# Designing a Minibinder for a DUF262 Domain-Containing Protein

The target is a DUF262 domain-containing protein from Prevotellaceae, possibly a single domain of it.

Target sequence: MIEDVLKTAFAMIDELDNRVRNMEYINSQEFICDLLRTVDYSKDEIDENKRIMYAKYLTACCHIDNAENRCKRMFLELMEKIDGLDFYILKSLKNTFDGKNAIERIYSKYNDEYNSDVSKKEVMNHFYYLTSLGLIEMSDQEEVEAFLQKYKECLSSSTFRKAHLYQRTTLGDDLYHFISKIDMSSCSEAD

Starting binder: GIMTEQEFKDAKLELMRLVFTIQDAGATGSKTDAEMDAVIDRAEVVNRAIKQYKEDMAALAAQ

The two are predicted to dock like this:
Amino acid sequence: MIEDVLKTAFAMIDELDNRVRNMEYINSQEFICDLLRTVDYSKDEIDENKRIMYAKYLTACCHIDNAENRCKRMFLELMEKIDGLDFYILKSLKNTFDGKNAIERIYSKYNDEYNSDVSKKEVMNHFYYLTSLGLIEMSDQEEVEAFLQKYKECLSSSTFRKAHLYQRTTLGDDLYHFISKIDMSSCSEAD
Amino acid sequence: GIMTEQEFKDAKLELMRLVFTIQDAGATGSKTDAEMDAVIDRAEVVNRAIKQYKEDMAALAAQ
């Protein structure tokens, strides 16, 4: 099990473009410390998807753009606490919406993309959880005020569908971008 | 005066809960007009408190 996480991580590291793979870091004592810490977090993890997330974390540490990131330890702690649906929500919140609220859009797309049957209420509970971790927030107070004002005016439901009410925090952005850089560095396009 | 950092975090979670309640009730018709007005009124109070906290913190940082 530990061997599988490390095997997956080293395969991902080898697939990084040579121009973005930080060999100075990989050859350093810091990498050994980060590797051992990642192993300690993942050693008892039975969920394969979660093991892949830990392998992605270690690979992200090896990306040159993540050199000297002071938040690596905090990001590992956050990665331990979140699952694949949580990360999908983080990914989804930068996109412009086409007239549906974020929860409705994510619910529909996640179930289609992952052949899943998560409920709308489950997605909502993940929003609460991500908010409690400081990774997402409501949009600025003026947008929320405008939403509430329109509702008091008894406007049609189509007007309410256009509100952009949720966004990543700075911490949520930083975590998402820390991990997602490796997805852009893969040449293995099968999917 | 100024609410604590924990009260600010709690207020943000409450606001998210209230906004979701409003959106769900609007889609399902599950609340009376009086119940909806009460939820909206509470959401306005919480949103204004959050805005005030952000303004207070910005003012303190500028000192």

All structures and outcomes here are computed predictions, and none has been confirmed by experiment.

## Contacts along the two helices

Trial 1 gives the binder I22F and Q23K, and it is predicted to bind much worse than its parent, the best design so far. In the parent's first helix, I22 lies against target F147 and Y151, while Q23 touches F147 and hydrogen-bonds to Y166. The variant cannot be placed reliably on the target, so crowding by the ring and loss of the hydrogen bond are only possible explanations.

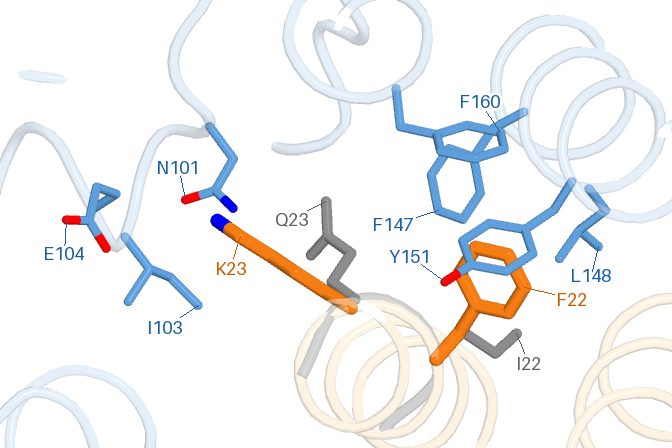
Q23K and I22F, laid onto the parent's pose near target F147 and Y151, with old side chains gray, new ones orange and target residues blue. These views use one predicted model apiece and draw its polar contacts as dashes; the discussion ignores those that don't recur across predictions.

In trial 2, R48E and K54E appear to leave the modelled binder far weaker, with no dependable pose. Both sit in the second helix, where R48 grazes target E145 and K54 hydrogen-bonds to Q141. Reversing these charges plausibly brings repulsion from an acidic stretch of the target.

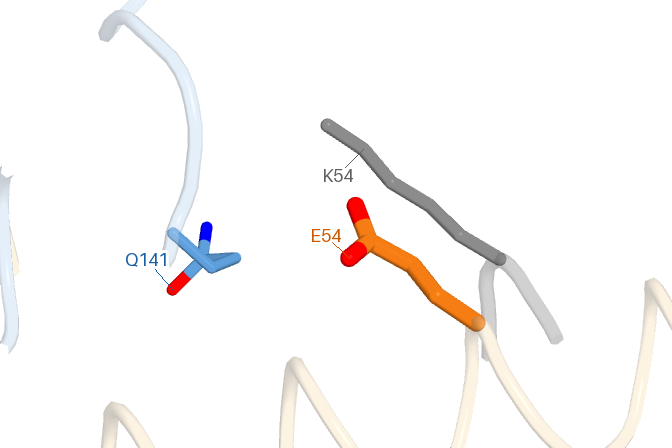
K54E beside target Q141.

Trial 3 sets M36T and N47I against the parent, and the predicted advantage goes heavily to the parent. Binder M36 rests on target Y151, while N47 touches Q141 and V144 and hydrogen-bonds to the Q141 backbone. Threonine has less reach than methionine, and isoleucine's side chain cannot hydrogen-bond, but the variant's placement is too uncertain to show which matters.

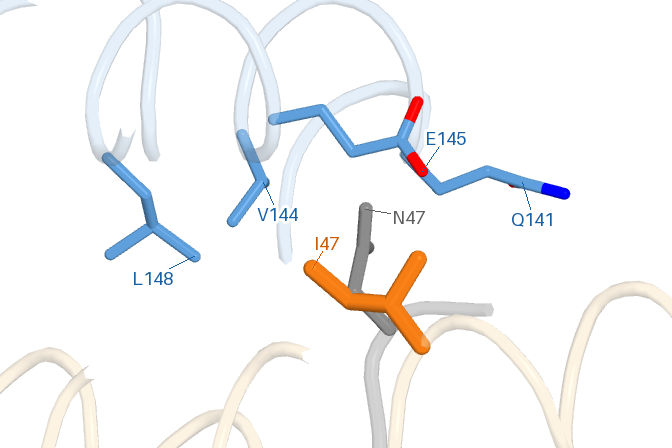
N47I near target Q141 and V144.

Given Q23E and A27E in trial 4, the binder is predicted to bind better. E23 keeps the contact with target F147 but loses the hydrogen bond to Y166. A27 has no steady partner, whereas E27 forms a salt bridge with target K120. That pairing may outweigh the nearness of the like-charged target E104, although neither substitution is tested alone. Both enter the new parent.

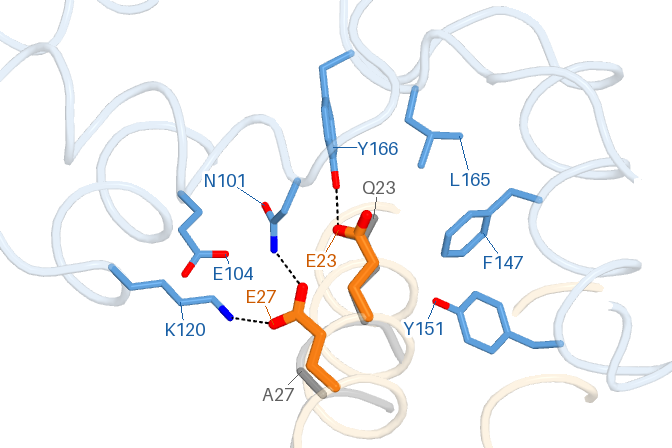
Q23E and A27E among target E104, K120, F147 and Y166.

In trial 5, E23Q and E44I appear to leave modelled binding about unchanged. Q23 hydrogen-bonds to target Y166 and the R161 backbone, and neighbouring binder residues gain backbone hydrogen bonds while losing contact with F147. I44 still touches target L148 but gives up the salt bridge to K152. Gains and losses may cancel, and the parent stays.

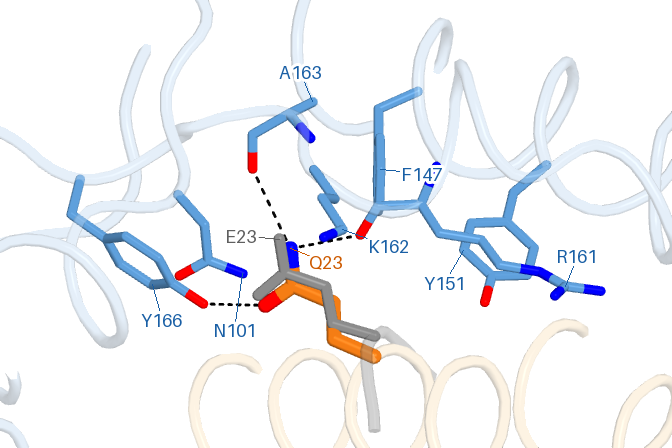
E23Q near target F147, R161 and Y166.

## The hydrophobic patch and the Q141 region

Trial 6 compares L13Q and F20W with the parent, and the predicted advantage is the parent's. Binder F20 fits among target I103, M124, F127, Y128 and Y166, but tryptophan retains only I103 and M124, suggesting that the larger ring seats poorly. Q13 gains a hydrogen bond to the target Y128 backbone while losing leucine's contact with T131.

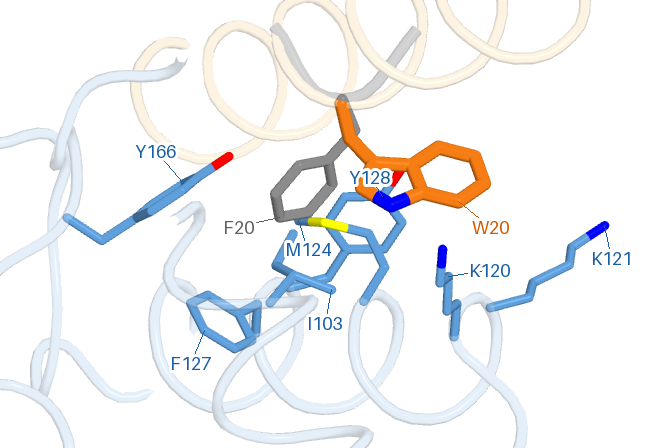
F20W among target I103, M124, F127, Y128 and Y166.

With D24Q and N47M in trial 7, the binder is expected to bind far less well. Neutralising D24 removes its salt bridge to target K120, and methionine cannot reproduce N47's hydrogen bond to the Q141 backbone. Either loss could matter, and the model offers no trustworthy arrangement to separate them.

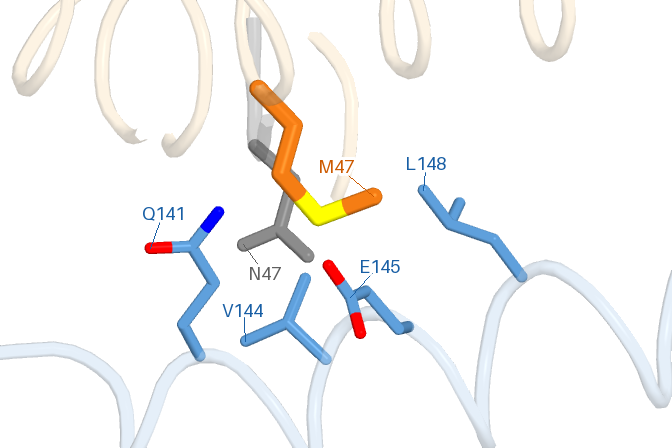
N47M near target Q141 and V144.

In trial 8, F20M and I22Q appear to make the modelled binder much weaker, and its position on the target becomes uncertain. A flexible chain replaces the ring in the target's I103 and M124 patch, and a polar amide replaces the isoleucine against F147 and Y151. Disturbing both hydrophobic contacts at once may be too costly.

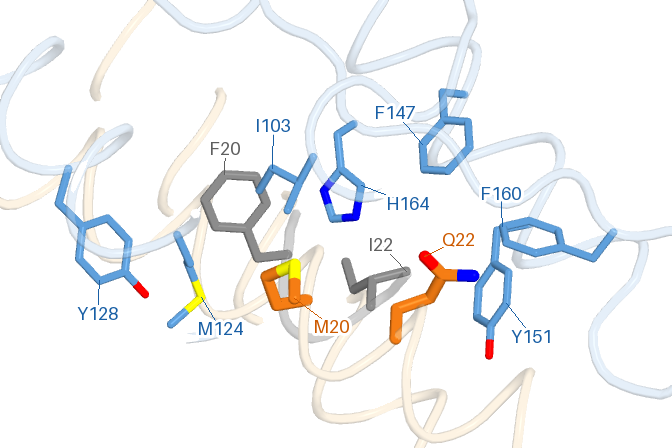
F20M and I22Q near target I103, M124, F147 and Y151.

Trial 9 weighs N47Q and K54L against the parent, which holds a large predicted advantage. Q47 preserves the hydrogen bond to the target Q141 backbone and adds another to that residue, but L54 loses lysine's hydrogen bond and only brushes Q141. Elsewhere, binder F20 loses target F127 and Y166, and binder K51 loses its salt bridge to E142. A locally satisfied side chain can thus accompany a poorer overall fit.

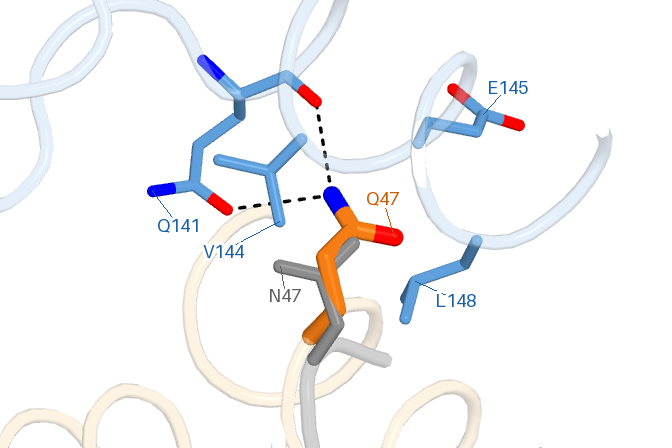
N47Q near target Q141, V144 and L148.

If the binder receives L13F and A43Q, as in trial 10, it is predicted to bind much worse. L13 lies against target Y128 and T131, and the small A43 meets L148. Both replacements are larger and may hold the helices away from the surface, though no reliable complex emerges to confirm this.

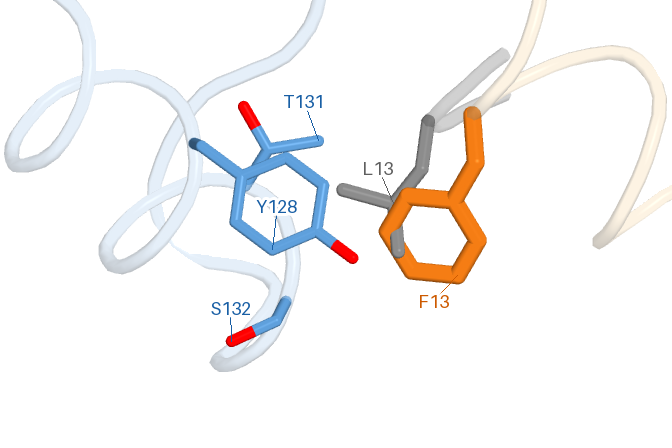
L13F near target Y128, T131 and S132.

In trial 11, F20I and D33V appear to improve modelled binding. I20 reaches the same target residues as phenylalanine, so this hydrophobic patch does not require a ring. D33 has no steady partner, whereas V33 meets target L155, extending the second helix's nonpolar contact. Binder K12 and M16 also gain target E137, and E23 gains N101, although M16 loses F127. The credit cannot be divided, and both substitutions carry forward.

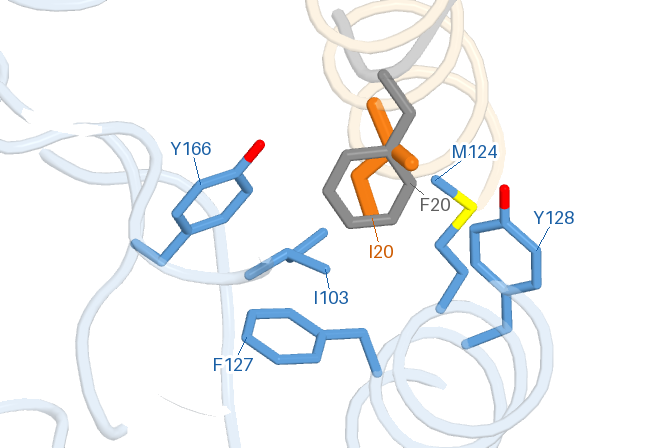
F20I among target I103, M124, F127, Y128 and Y166.

Trial 12 sets I20F and K51F against this new parent, and the prediction strongly favors the parent. The restored F20 misses target Y128, and the recently gained contacts with E137 and N101 disappear. F51 still touches target Q141 but cannot form lysine's salt bridge to E142. Because earlier parents accommodate F20, that lost bridge may well contribute.

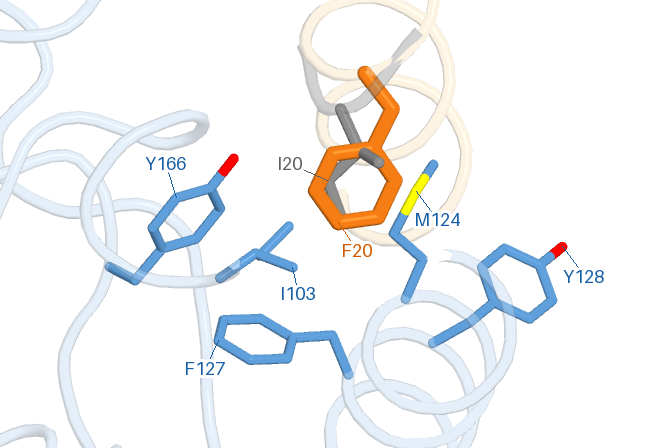
I20F among target I103, M124, F127, Y128 and Y166.

Given V19A and K54L in trial 13, the binder is expected to be far weaker. A19 still touches target M138, with a smaller side chain, and L54 again forfeits the hydrogen bond to Q141. Binder I20 also loses target F127 and Y166, as F20 does in trial 9. Both variants share K54L, which suggests, without proving, that K54 helps position the whole binder.

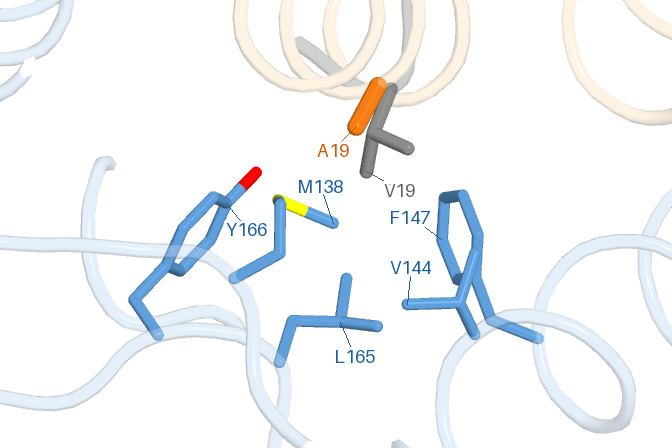
V19A near target M138, V144 and F147.

## The L155 edge and the central contacts

In trial 14, D37M alone appears to strengthen modelled binding. The aspartate has no steady target contact, while methionine reaches K152 and L155. Its long, uncharged side chain plausibly suits both the leucine and the hydrocarbon stem of the lysine. Binder R48 also gains a salt bridge to target E145, while E23 loses F147. The gain belongs to this one substitution, which joins the parent.

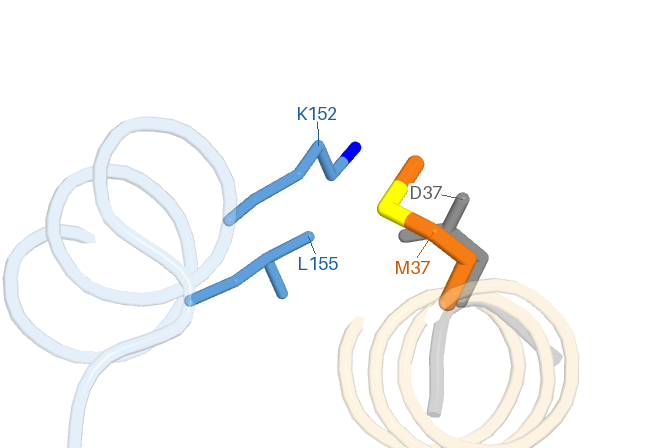
D37M beside target K152 and L155.

Trial 15 compares M16R and I22W with the parent, whose predicted advantage is large. Binder M16 nestles among target T131, I136, E137, M138 and Y166, a largely nonpolar setting where arginine's charge may be hard to accommodate. Tryptophan adds considerable bulk against target F147 and Y151. These remain inferences, since the variant finds no convincing pose.

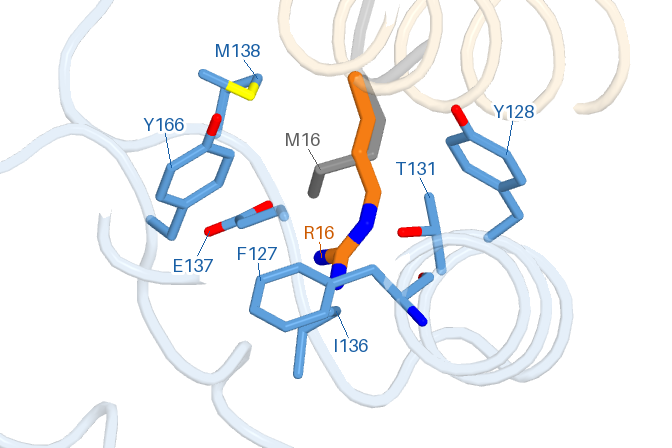
M16R, laid onto the parent's pose among target T131, I136, M138 and Y166.

With V19Y and M37Q in trial 16, the binder is predicted to bind about as well as before. Y19 keeps target M138 and extends to F147, L165 and Y166, while Q37 preserves methionine's contacts with K152 and L155. However, binder I22 loses F147, D24 loses M124, and K51 replaces R48 as the partner of target E145. The added contacts may simply displace others, and the parent is retained.

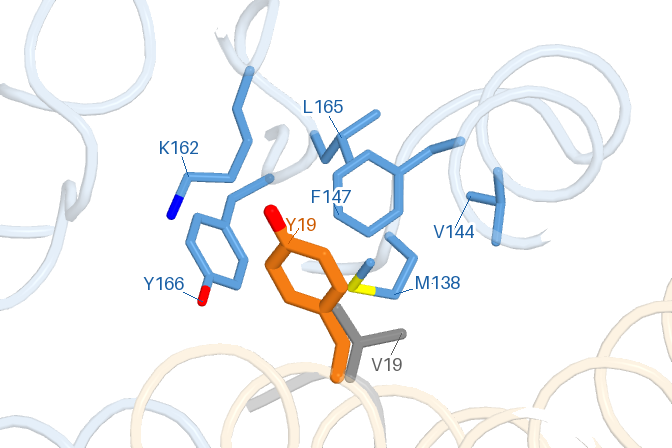
V19Y among target M138, F147, L165 and Y166.

In trial 17, N47W and I50L appear to weaken modelled binding greatly. W47 still touches target Q141 and V144 but loses asparagine's hydrogen bonds, and L50 has no steady hold on Q141. Binder L15 also loses V144, and the salt bridge from R48 to target E145 disappears. The bulky ring may be prying this region apart, though I50L could share responsibility.

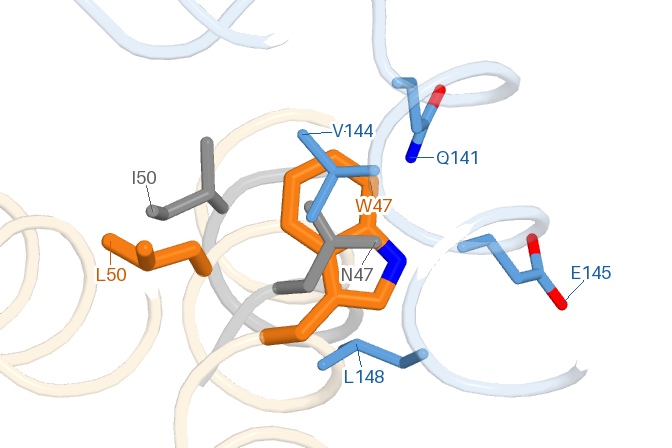
N47W and I50L near target Q141, V144 and E145.

Trial 18 sets I40E and A43Y against the parent, and the predicted advantage lies heavily with the parent. Binder I40 lies among target L148, Y151 and K152, with A43 also against L148. Glutamate could pair with K152, but it puts charge on a hydrophobic surface, while tyrosine demands much more room than alanine. The variant's placement is unreliable, leaving the cause open.

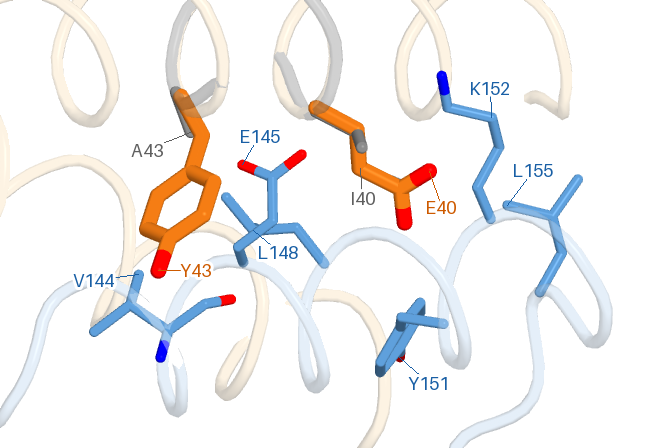
I40E and A43Y, laid onto the parent's pose near target L148, Y151 and K152.

## What the target asks of a binder

The best design carries F20I, Q23E, A27E, D33V and D37M. It is predicted to bind far better than the starting design, through a confidently modelled interface.

Best design: GIMTEQEFKDAKLELMRLVITIEDAGETGSKTVAEMMAVIDRAEVVNRAIKQYKEDMAALAAQ

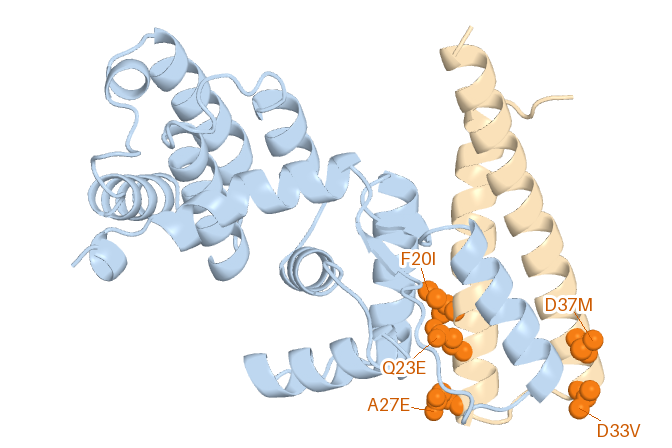
The final complex, with the target pale blue, the binder pale orange and side chains that differ from the start shown as orange spheres.

On the binder's first helix, the predictions favor moderately sized hydrophobic side chains: L13 against target Y128 and T131, L15, M16 and V19 around M138, I20 in the patch from I103 to Y166, and I22 against F147 and Y151. Position 19 appears to have room for tyrosine, without net benefit. Polar residues border these contacts, with binder K12 pairing with target E137, D24 pairing with K120, and E23 hydrogen-bonding to N101 and Y166. E27 is retained, but its salt bridge is not a steady feature of the final model.

On the second helix, the predictions favor a nonpolar strip of V33, M36, M37, I40 and a small A43 along target L148, Y151, K152 and L155. The only isolated gain comes from replacing aspartate at position 37 with a long, uncharged side chain. Binder D41 and E44 complement target K152. Further along, the favored arrangement has N47 and K54 hydrogen-bonding to target Q141, I50 beside it, and basic R48 and K51 facing E145 and E142.

The changes to avoid, on these predictions, are extra bulk at binder positions 22, 43 and 47, charge at 16 or 40, and loss of the asparagine at 47 or the lysines at 51 and 54. Each warning comes from paired substitutions and is therefore provisional. Overall, the predictions favor preserving the polar contacts around target Q141 while extending hydrophobic coverage toward L155.